# Tuning a minibinder against a DUF309 protein

The target is a DUF309 domain-containing protein from Alicyclobacillaceae.

Target sequence: MRSSETHLARRASRHEGILTLDERLLAYLHCYNIRRDYFLCHEYGESLWLDSGRPEALKGLIQAAVCLYHLENGNVRGAYPMWLRAKAYMQSIRPVYEQIDIESLLRDTQRVFDHLPRDLFERVVPEQRIALLQLPIVTLRILDSNLAEQVKTMTLPPLHGDEAEGGDRDDAHHLT

Starting binder: MELSEEEERRLRRRTFFILLGEMMAEVEEIKRRARAAGGSESVIRAIDELADVYFELFLEMSRHGLSIREAVKYIYRV

Co-folded model of the target and the binder:
């Protein structure tokens, strides 16, 4: 019916009324909400983004995570421009994208930046300066409870040349 | 004690990730100076578009775990 629906059809499917998403989007959500590993968020988000034809929505989500990585490492000067770009890219997917509450993401992340002392925007600081601020933790609200459970309990899929480099054959190992 | 090849690639990806943040900060400083000098909005927009190109390029480089040497070649296409 619609070309935009065709683009998104592989990201969400409905089987017997149960929603699921591309495993890399689930991995992005897991890394963001559970591990708080924003570098891994970018790796999974980038993988999906490239294979999906570089959609603006995923570029926005990637930068929404990447900005928090840089914030936590004391680089607010770099983090805030990334956040502003993420906001612009996510306008078209308001209020909800793939069961993710985009409104709360936009509000809660902006609130974090709004509470920062202005001197942090002028130069990179040691990450301990950021840690001492005890900034609020942003959580991505997943609107479907089944998807939220999948995110919480999943095993992260392999990334990068785990199979191509011939290195670790244990990438799908039961660890985690 | 030696790092495995995978650990070295992961470290390289993180290094480029850090450099991207520094690049974005420098882009904002360049825009600030351009505005202070009376630069037009078309110049500011061009600077933003360049930053977008570098961000997308960095994401592709990060996917492949490029070494410093490989990354320089990738960025400059030489």
């Amino acid at each position: 019916m619609r070309s935009s629906e065709t683009h998104l059809a592989r990201r969400a499917s409905r089987h017997e009324g149960i929603l699921t998403l591309d495993e890399r989007l689930l991995a992005y959500l897991h890394c963001y909400n559970i591990r708080r590993d924003y570098f891994l968020c970018h790796e999974y988000g980038e993988s999906l983004w490239l294979d999906s034809g570089r959609p603006e929505a995923l570029k926005g989500l990637i930068q929404a995570a990447v900005c928090l990585y840089h914030l936590e490492n004391g680089n607010v000067r770099g983090a805030y421009p990334m956040w502003l770009r993420a906001k612009a890219y996510m306008q078209s997917i308001r209020p909800v994208y793939e069961q993710i509450d985009i409104e709360s993401l936009l509000r809660d992340t902006q609130r974090v930046f709004d509470h920062l002392p202005r001197d942090l925007f002028e130069r990179v600081v040691p990450e301990q300066r950021i840690a001492l601020l005890q900034l609020p933790i942003v959580t991505l609200r997943i609107l479907d409870s089944n998807l939220a459970e999948q995110v919480k309990t999943m095993t992260l899929p392999p990334l990068h040349g785990d199979e191509a480099e011939g290195g670790d054959r244990d990438d799908a190992h039961h660890l985690t | 004690m030696e790092l495995s090849e995978e650990e070295e690639r992961r470290l390289r990806r993180r290094t480029f990730f850090i450099l991207l943040g520094e690049m974005m900060a420098e882009v904002e400083e360049i825009k600030r100076r351009a505005r202070a000098a009376g630069g037009s909005e078309s110049v500011i927009r061009a600077i933003d578009e360049l930053a977008d190109v570098y961000f997308e390029l960095f994401l592709e480089m990060s996917r492949h775990g490029l070494s410093i040497r490989e990354a320089v070649k990738y960025i400059y296409r030489v």

Every structure here is predicted, and every verdict on binding is computed from those structures, not measured.

## Trial 1: Position 5

Problem: Binder Glu5, early in helix 1, has no steady contact with the target. What does Glu5→Pro do?

Solution: The ranking is essentially unchanged, so the starting binder remains the working design. Proline makes no steady contact either, though the pose shifts.

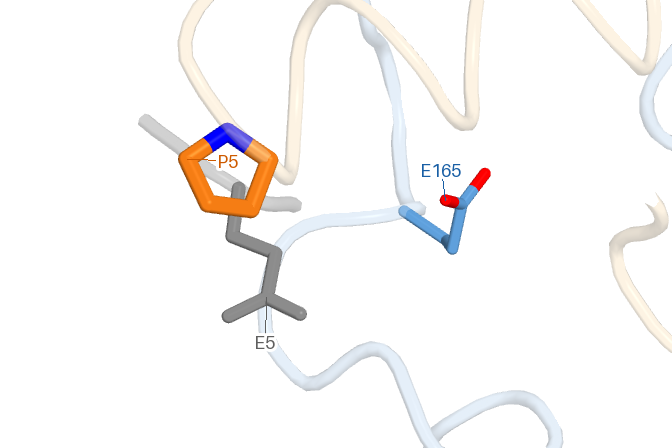
Glu5→Pro near target Glu165, with the old side chain gray, the new one orange and target residues blue. Only one of the repeated predictions is pictured each time, with dashes for its possible hydrogen bonds; the text follows the consensus of the predictions, so the two can differ.

## Trial 2: Positions 5, 17 and 28

Problem: In helix 1, binder Phe17 nestles against target Phe39, His42, Val66 and Tyr69, with a backbone hydrogen bond to His70. Binder Glu28 rests on target Pro81. How do Glu5→Pro, Phe17→Leu and Glu28→Tyr fare together?

Solution: They finish about level and are not kept. Leucine retains phenylalanine's partners, and tyrosine spreads over target Tyr80, Pro81 and Leu84. However, the pose shifts and helix 2 loses contacts, perhaps offsetting any gain.

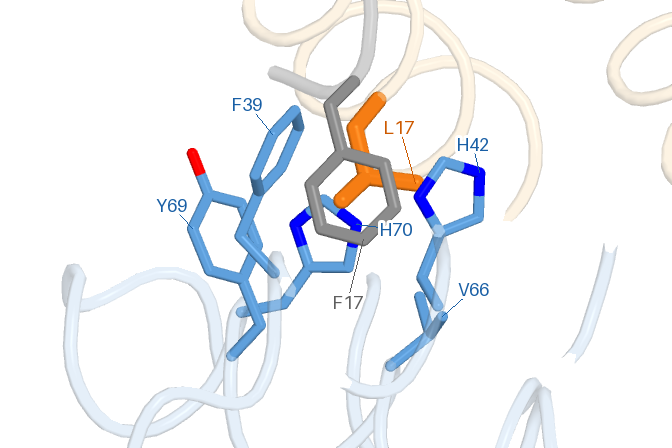
Phe17→Leu beside target Phe39, His42, Val66, Tyr69 and His70.

## Trial 3: Position 51

Problem: Binder Ala51, in helix 2, only grazes target Arg85. What happens with Ala51→Asp?

Solution: Predicted affinity falls sharply, and the swap is dropped. No reliable pose emerges to explain why. Possibly another negative charge is unwelcome beside binder Asp48 and Asp52, which already pair with that arginine.

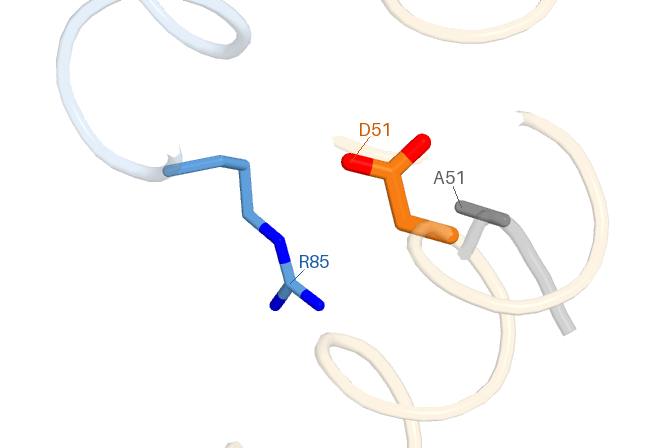
Ala51→Asp near target Arg85.

## Trial 4: Positions 5, 28 and 60

Problem: Binder Glu60, in helix 2, touches target Leu50, forms a salt bridge with Arg54 and has a backbone hydrogen bond with Glu46. What if Glu60→Ile accompanies Glu5→Pro and Glu28→Tyr?

Solution: The trio comes out ahead in the prediction and becomes the working design. Ile60 keeps only the contact with target Leu50, while Tyr28 covers target Pro81 and Leu84. Better nonpolar packing is a plausible reason, though this trial cannot divide the credit.

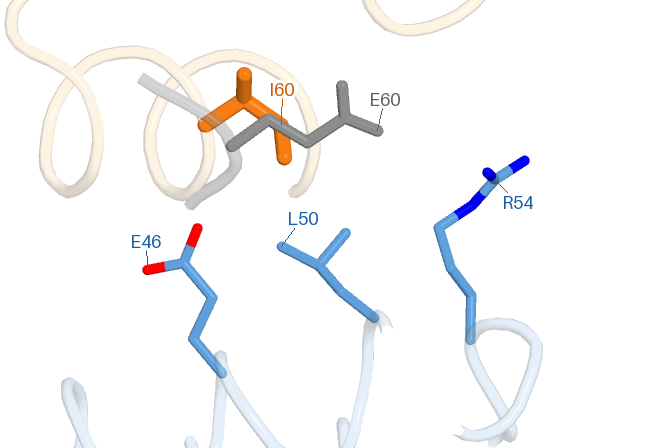
Glu60→Ile with target Glu46, Leu50 and Arg54.

## Trial 5: Positions 63 and 75

Problem: Binder Arg63, in helix 2, lies against target Glu46, Ser47 and His160, hydrogen bonding to His160 and the Glu43 backbone. Binder Ile75, in helix 3, brushes target Arg54. How do Arg63→Asp and Ile75→Asn compare?

Solution: The pair ranks worse and is set aside. Asn75 gains a hydrogen bond to target Arg54, but Asp63 sits near the like-charged target Glu46. That repulsion may contribute, as may binder Ile60 losing touch with target Leu50.

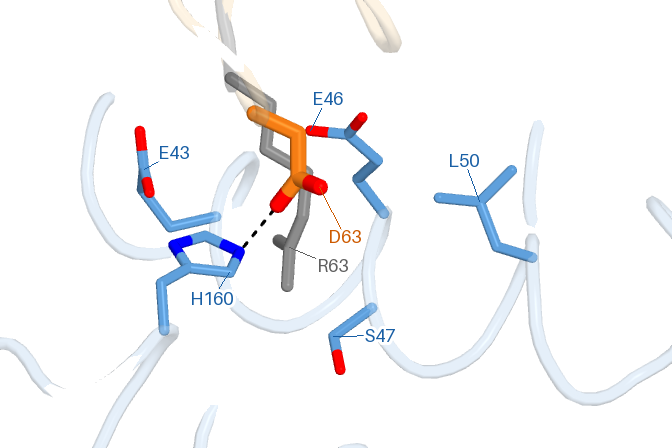
Arg63→Asp among target Glu43, Glu46, Ser47, Leu50 and His160.

## Trial 6: Position 17

Problem: Binder Phe17 still occupies the pocket formed by target Phe39, His42, Val66 and Tyr69. What does Phe17→Leu do alone?

Solution: Predicted affinity rises, and Leu17 joins the working design. The pocket contacts and backbone bond to target His70 persist, so the contacts don't explain the gain. Leucine may simply fit more comfortably, although trial 2 suggests the benefit depends on context.

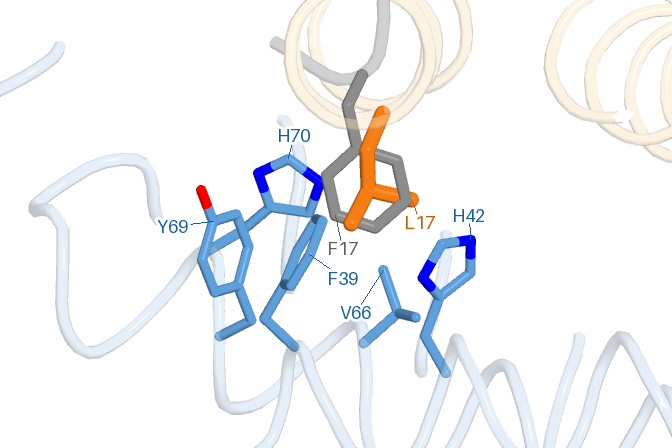
Phe17→Leu among target Phe39, His42, Val66, Tyr69 and His70.

## Trial 7: Positions 20 and 56

Problem: Binder Leu20, in helix 1, leans on target Met82. Binder Glu56, in helix 2, touches target Trp49 and forms salt bridges with Arg54 and Lys59. What follows from Leu20→Ile and Glu56→Met?

Solution: This variant lands far behind in the prediction and is discarded. It yields no trustworthy pose. Methionine cannot make those salt bridges, and isoleucine branches closer to the backbone, so either swap could be responsible.

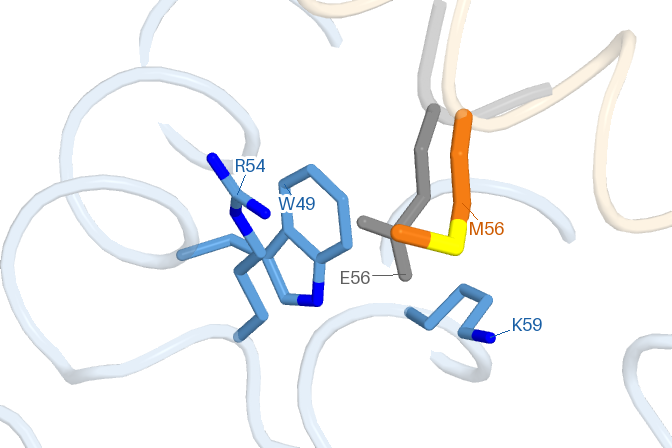
Glu56→Met with target Trp49, Arg54 and Lys59.

## Trial 8: Positions 48, 51 and 55

Problem: Along binder helix 2, Asp48 and Ala51 now just skim target Arg85, while Phe55 meets target Lys59 and Gln63. What do Asp48→Tyr, Ala51→Trp and Phe55→Tyr bring?

Solution: The design ranks worse, and none is kept. Tyr48 and Trp51 both press against target Arg85, and Tyr55 retains phenylalanine's partners. Added contact evidently isn't enough; the rings may crowd the arginine.

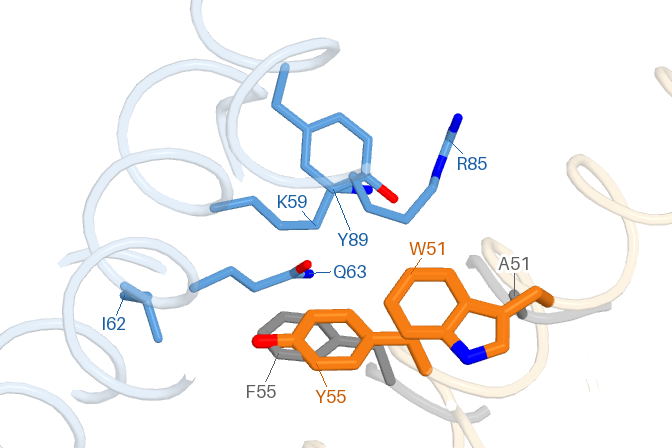
Phe55→Tyr and Ala51→Trp with target Lys59, Ile62, Gln63, Arg85 and Tyr89.

## Trial 9: Position 17

Problem: Binder Leu17 sits against target Phe39, His42, Val66 and Tyr69. How does Leu17→Arg fare?

Solution: Predicted affinity falls steeply, so leucine stays. The pose moves, and arginine holds on to target Phe39 alone. A long, charged side chain probably cannot settle into this largely nonpolar pocket.

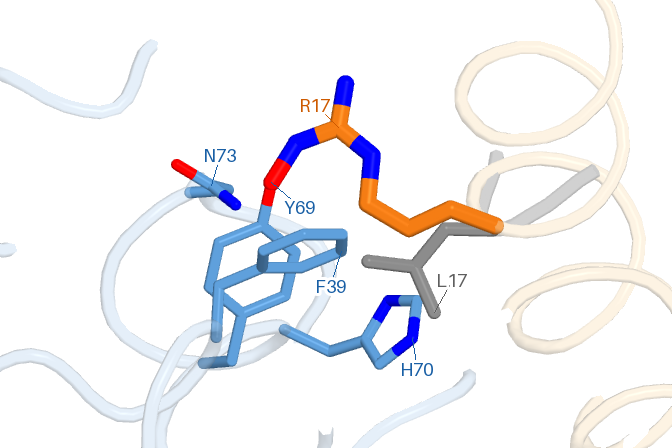
Leu17→Arg with target Phe39, Tyr69, His70 and Asn73, the old binder overlaid on the new pose.

## Trial 10: Position 59

Problem: Binder Leu59, in helix 2, contacts target Glu46 and Trp49. What changes with Leu59→Met?

Solution: Methionine ranks better and is carried forward. It keeps both partners and also reaches target His42, while binder Phe55 picks up target Trp49. The longer, flexible chain seems to fill this space more fully.

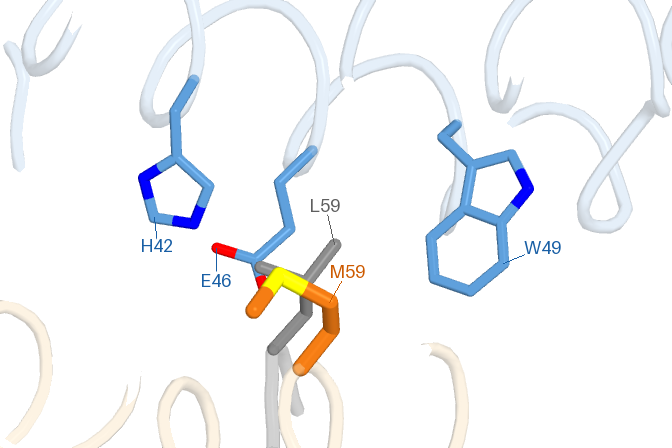
Leu59→Met beside target His42, Glu46 and Trp49.

## Trial 11: Position 24

Problem: Binder Met24, in helix 1, lies across target Pro81 and Met82. What is the effect of Met24→Leu?

Solution: Leucine comes out behind in the prediction and is not adopted. It touches target Met82 but misses Pro81, suggesting that methionine's reach matters here too.

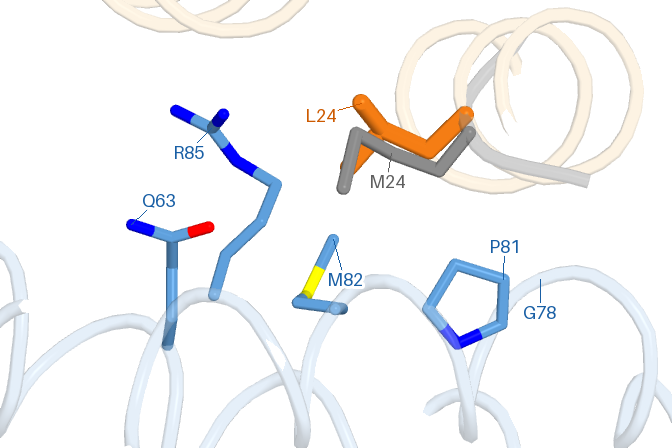
Met24→Leu with target Gln63, Gly78, Pro81, Met82 and Arg85.

## Trial 12: Position 60

Problem: Binder Ile60 rests on target Leu50. What happens when Ile60→Glu restores the original residue?

Solution: The reversal ranks far worse, so isoleucine remains. Glutamate regains its salt bridge with target Arg54 but loses Leu50, and the shifted pose brings binder Arg63 near the like-charged Arg54. This isolated swap supports Ile60's value: nonpolar packing appears to outweigh the ion pair.

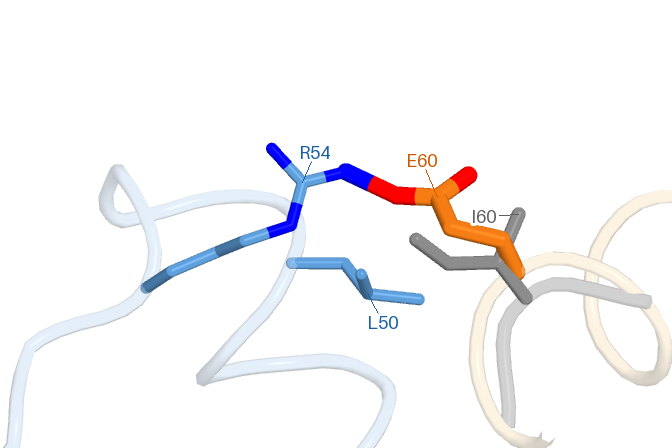
Ile60→Glu with target Leu50 and Arg54.

## Trial 13: Positions 51 and 63

Problem: Binder Ala51 now has no steady target contact. Binder Arg63 lies along target Glu46, Ser47 and Leu50, hydrogen bonding to Ser47. What do Ala51→Gly and Arg63→Ala do together?

Solution: Predicted affinity rises, and both enter the working design. Gly51 only grazes target Arg85, as Ala63 does target Glu46 and Leu50. Elsewhere, binder Arg13 gains a salt bridge with target Glu46, and binder Asp48 a backbone hydrogen bond with target Arg85. Trimming may let these neighbors settle, but neither swap is tested alone.

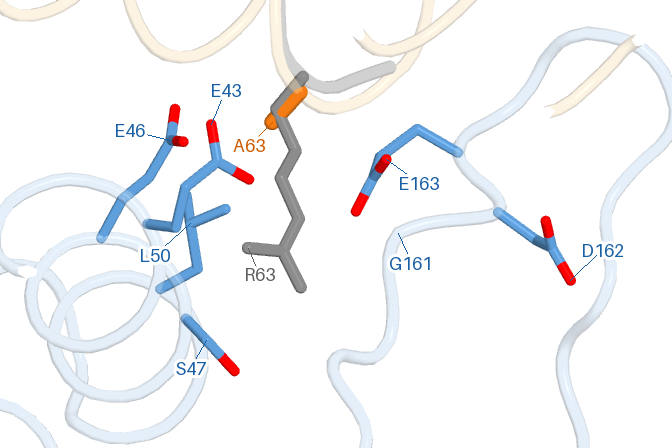
Arg63→Ala with target Glu43, Glu46, Ser47, Leu50, Gly161, Asp162 and Glu163.

## Trial 14: Position 11

Problem: Binder Leu11, in helix 1, makes no lasting contact with the target. What does Leu11→Val change?

Solution: Predicted affinity holds about steady, and leucine stays. Valine is likewise out of contact, which probably explains the indifference.

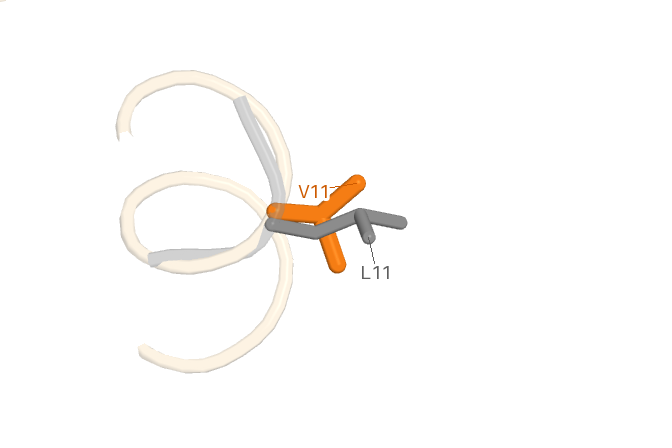
Leu11→Val, with no target residue close enough to draw.

## Trial 15: Position 17

Problem: Binder Leu17 still fills the pocket of target Phe39, His42, Val66 and Tyr69. How does Leu17→Glu compare?

Solution: Glutamate ranks far worse and is dropped. In a shifted pose, it hydrogen bonds to target His42 but loses Val66. Together with the arginine result, this suggests that the pocket disfavors either charge.

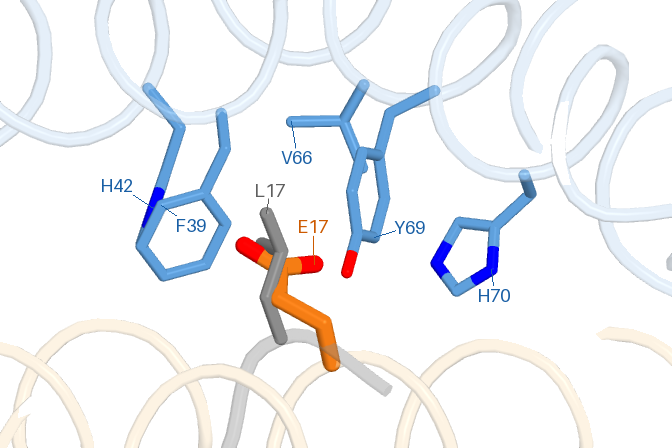
Leu17→Glu among target Phe39, His42, Val66, Tyr69 and His70.

## Trial 16: Positions 22, 24 and 44

Problem: Binder Glu22, in helix 1, brushes target Asn75, and binder Met24 now spans target Met82 and Arg85. Binder Ile44, in helix 2, has no steady target contact. What comes of Glu22→Ala, Met24→Leu and Ile44→Leu?

Solution: The combination comes out far behind in the prediction, leaving the working design unchanged. Ala22 and Leu44 stay peripheral, while Leu24 loses target Met82. That echoes trial 11, though the other swaps may share the blame.

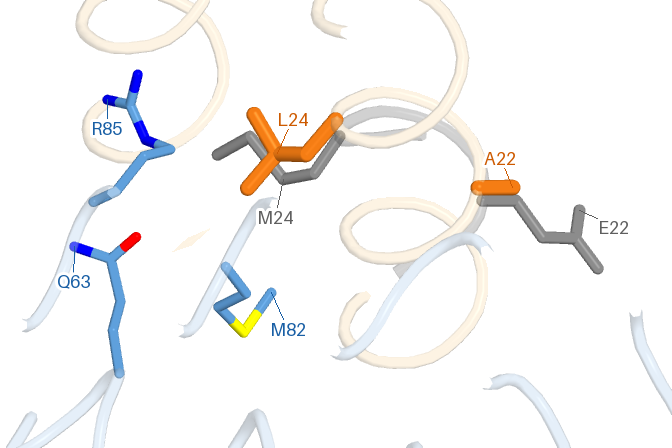
Met24→Leu and Glu22→Ala with target Gln63, Met82 and Arg85.

## The resulting design

The best design comes from trial 13 and carries Glu5→Pro, Phe17→Leu, Glu28→Tyr, Ala51→Gly, Leu59→Met, Glu60→Ile and Arg63→Ala. It ranks far better than the start, with a confidently predicted interface.

Final binder: MELSPEEERRLRRRTFLILLGEMMAEVYEIKRRARAAGGSESVIRAIDELGDVYFELFMIMSAHGLSIREAVKYIYRV

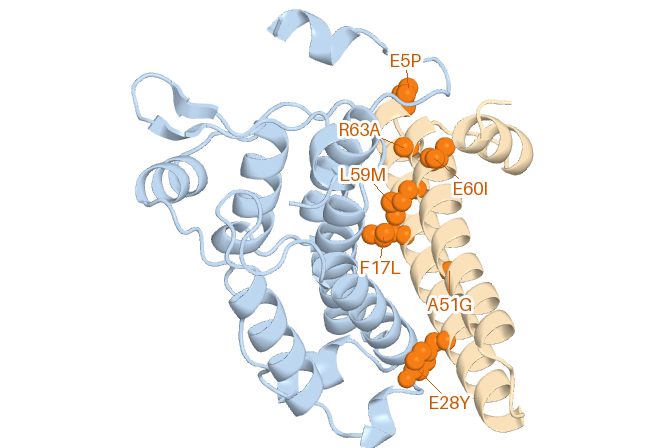
The final complex, with the target pale blue, the binder pale orange and changed side chains as orange spheres.

## What this target wants

The predictions favor well-fitted nonpolar side chains on binder helices 1 and 2. The clearest preferences are Leu17 in the target's Phe39 pocket, Met24 on target Met82, Met59 beside target His42 and Trp49, and Ile60 on target Leu50. Tyr28 against target Pro81 and Leu84, and small residues at binder positions 51 and 63, have support only in combinations.

Complementary charges surround this packing, though none is tested alone. Binder Arg13 pairs with target Glu43 and Glu46, binder Glu26 with target Arg77, binder Asp48 and Asp52 with target Arg85, and binder Glu56 with target Arg54 and Lys59.

On the binder, the predictions argue against either charge at 17, leucine at 24, aspartate at 51 and glutamate at 60. More tentatively, they discourage aspartate at 63 and bulky rings crowding target Arg85.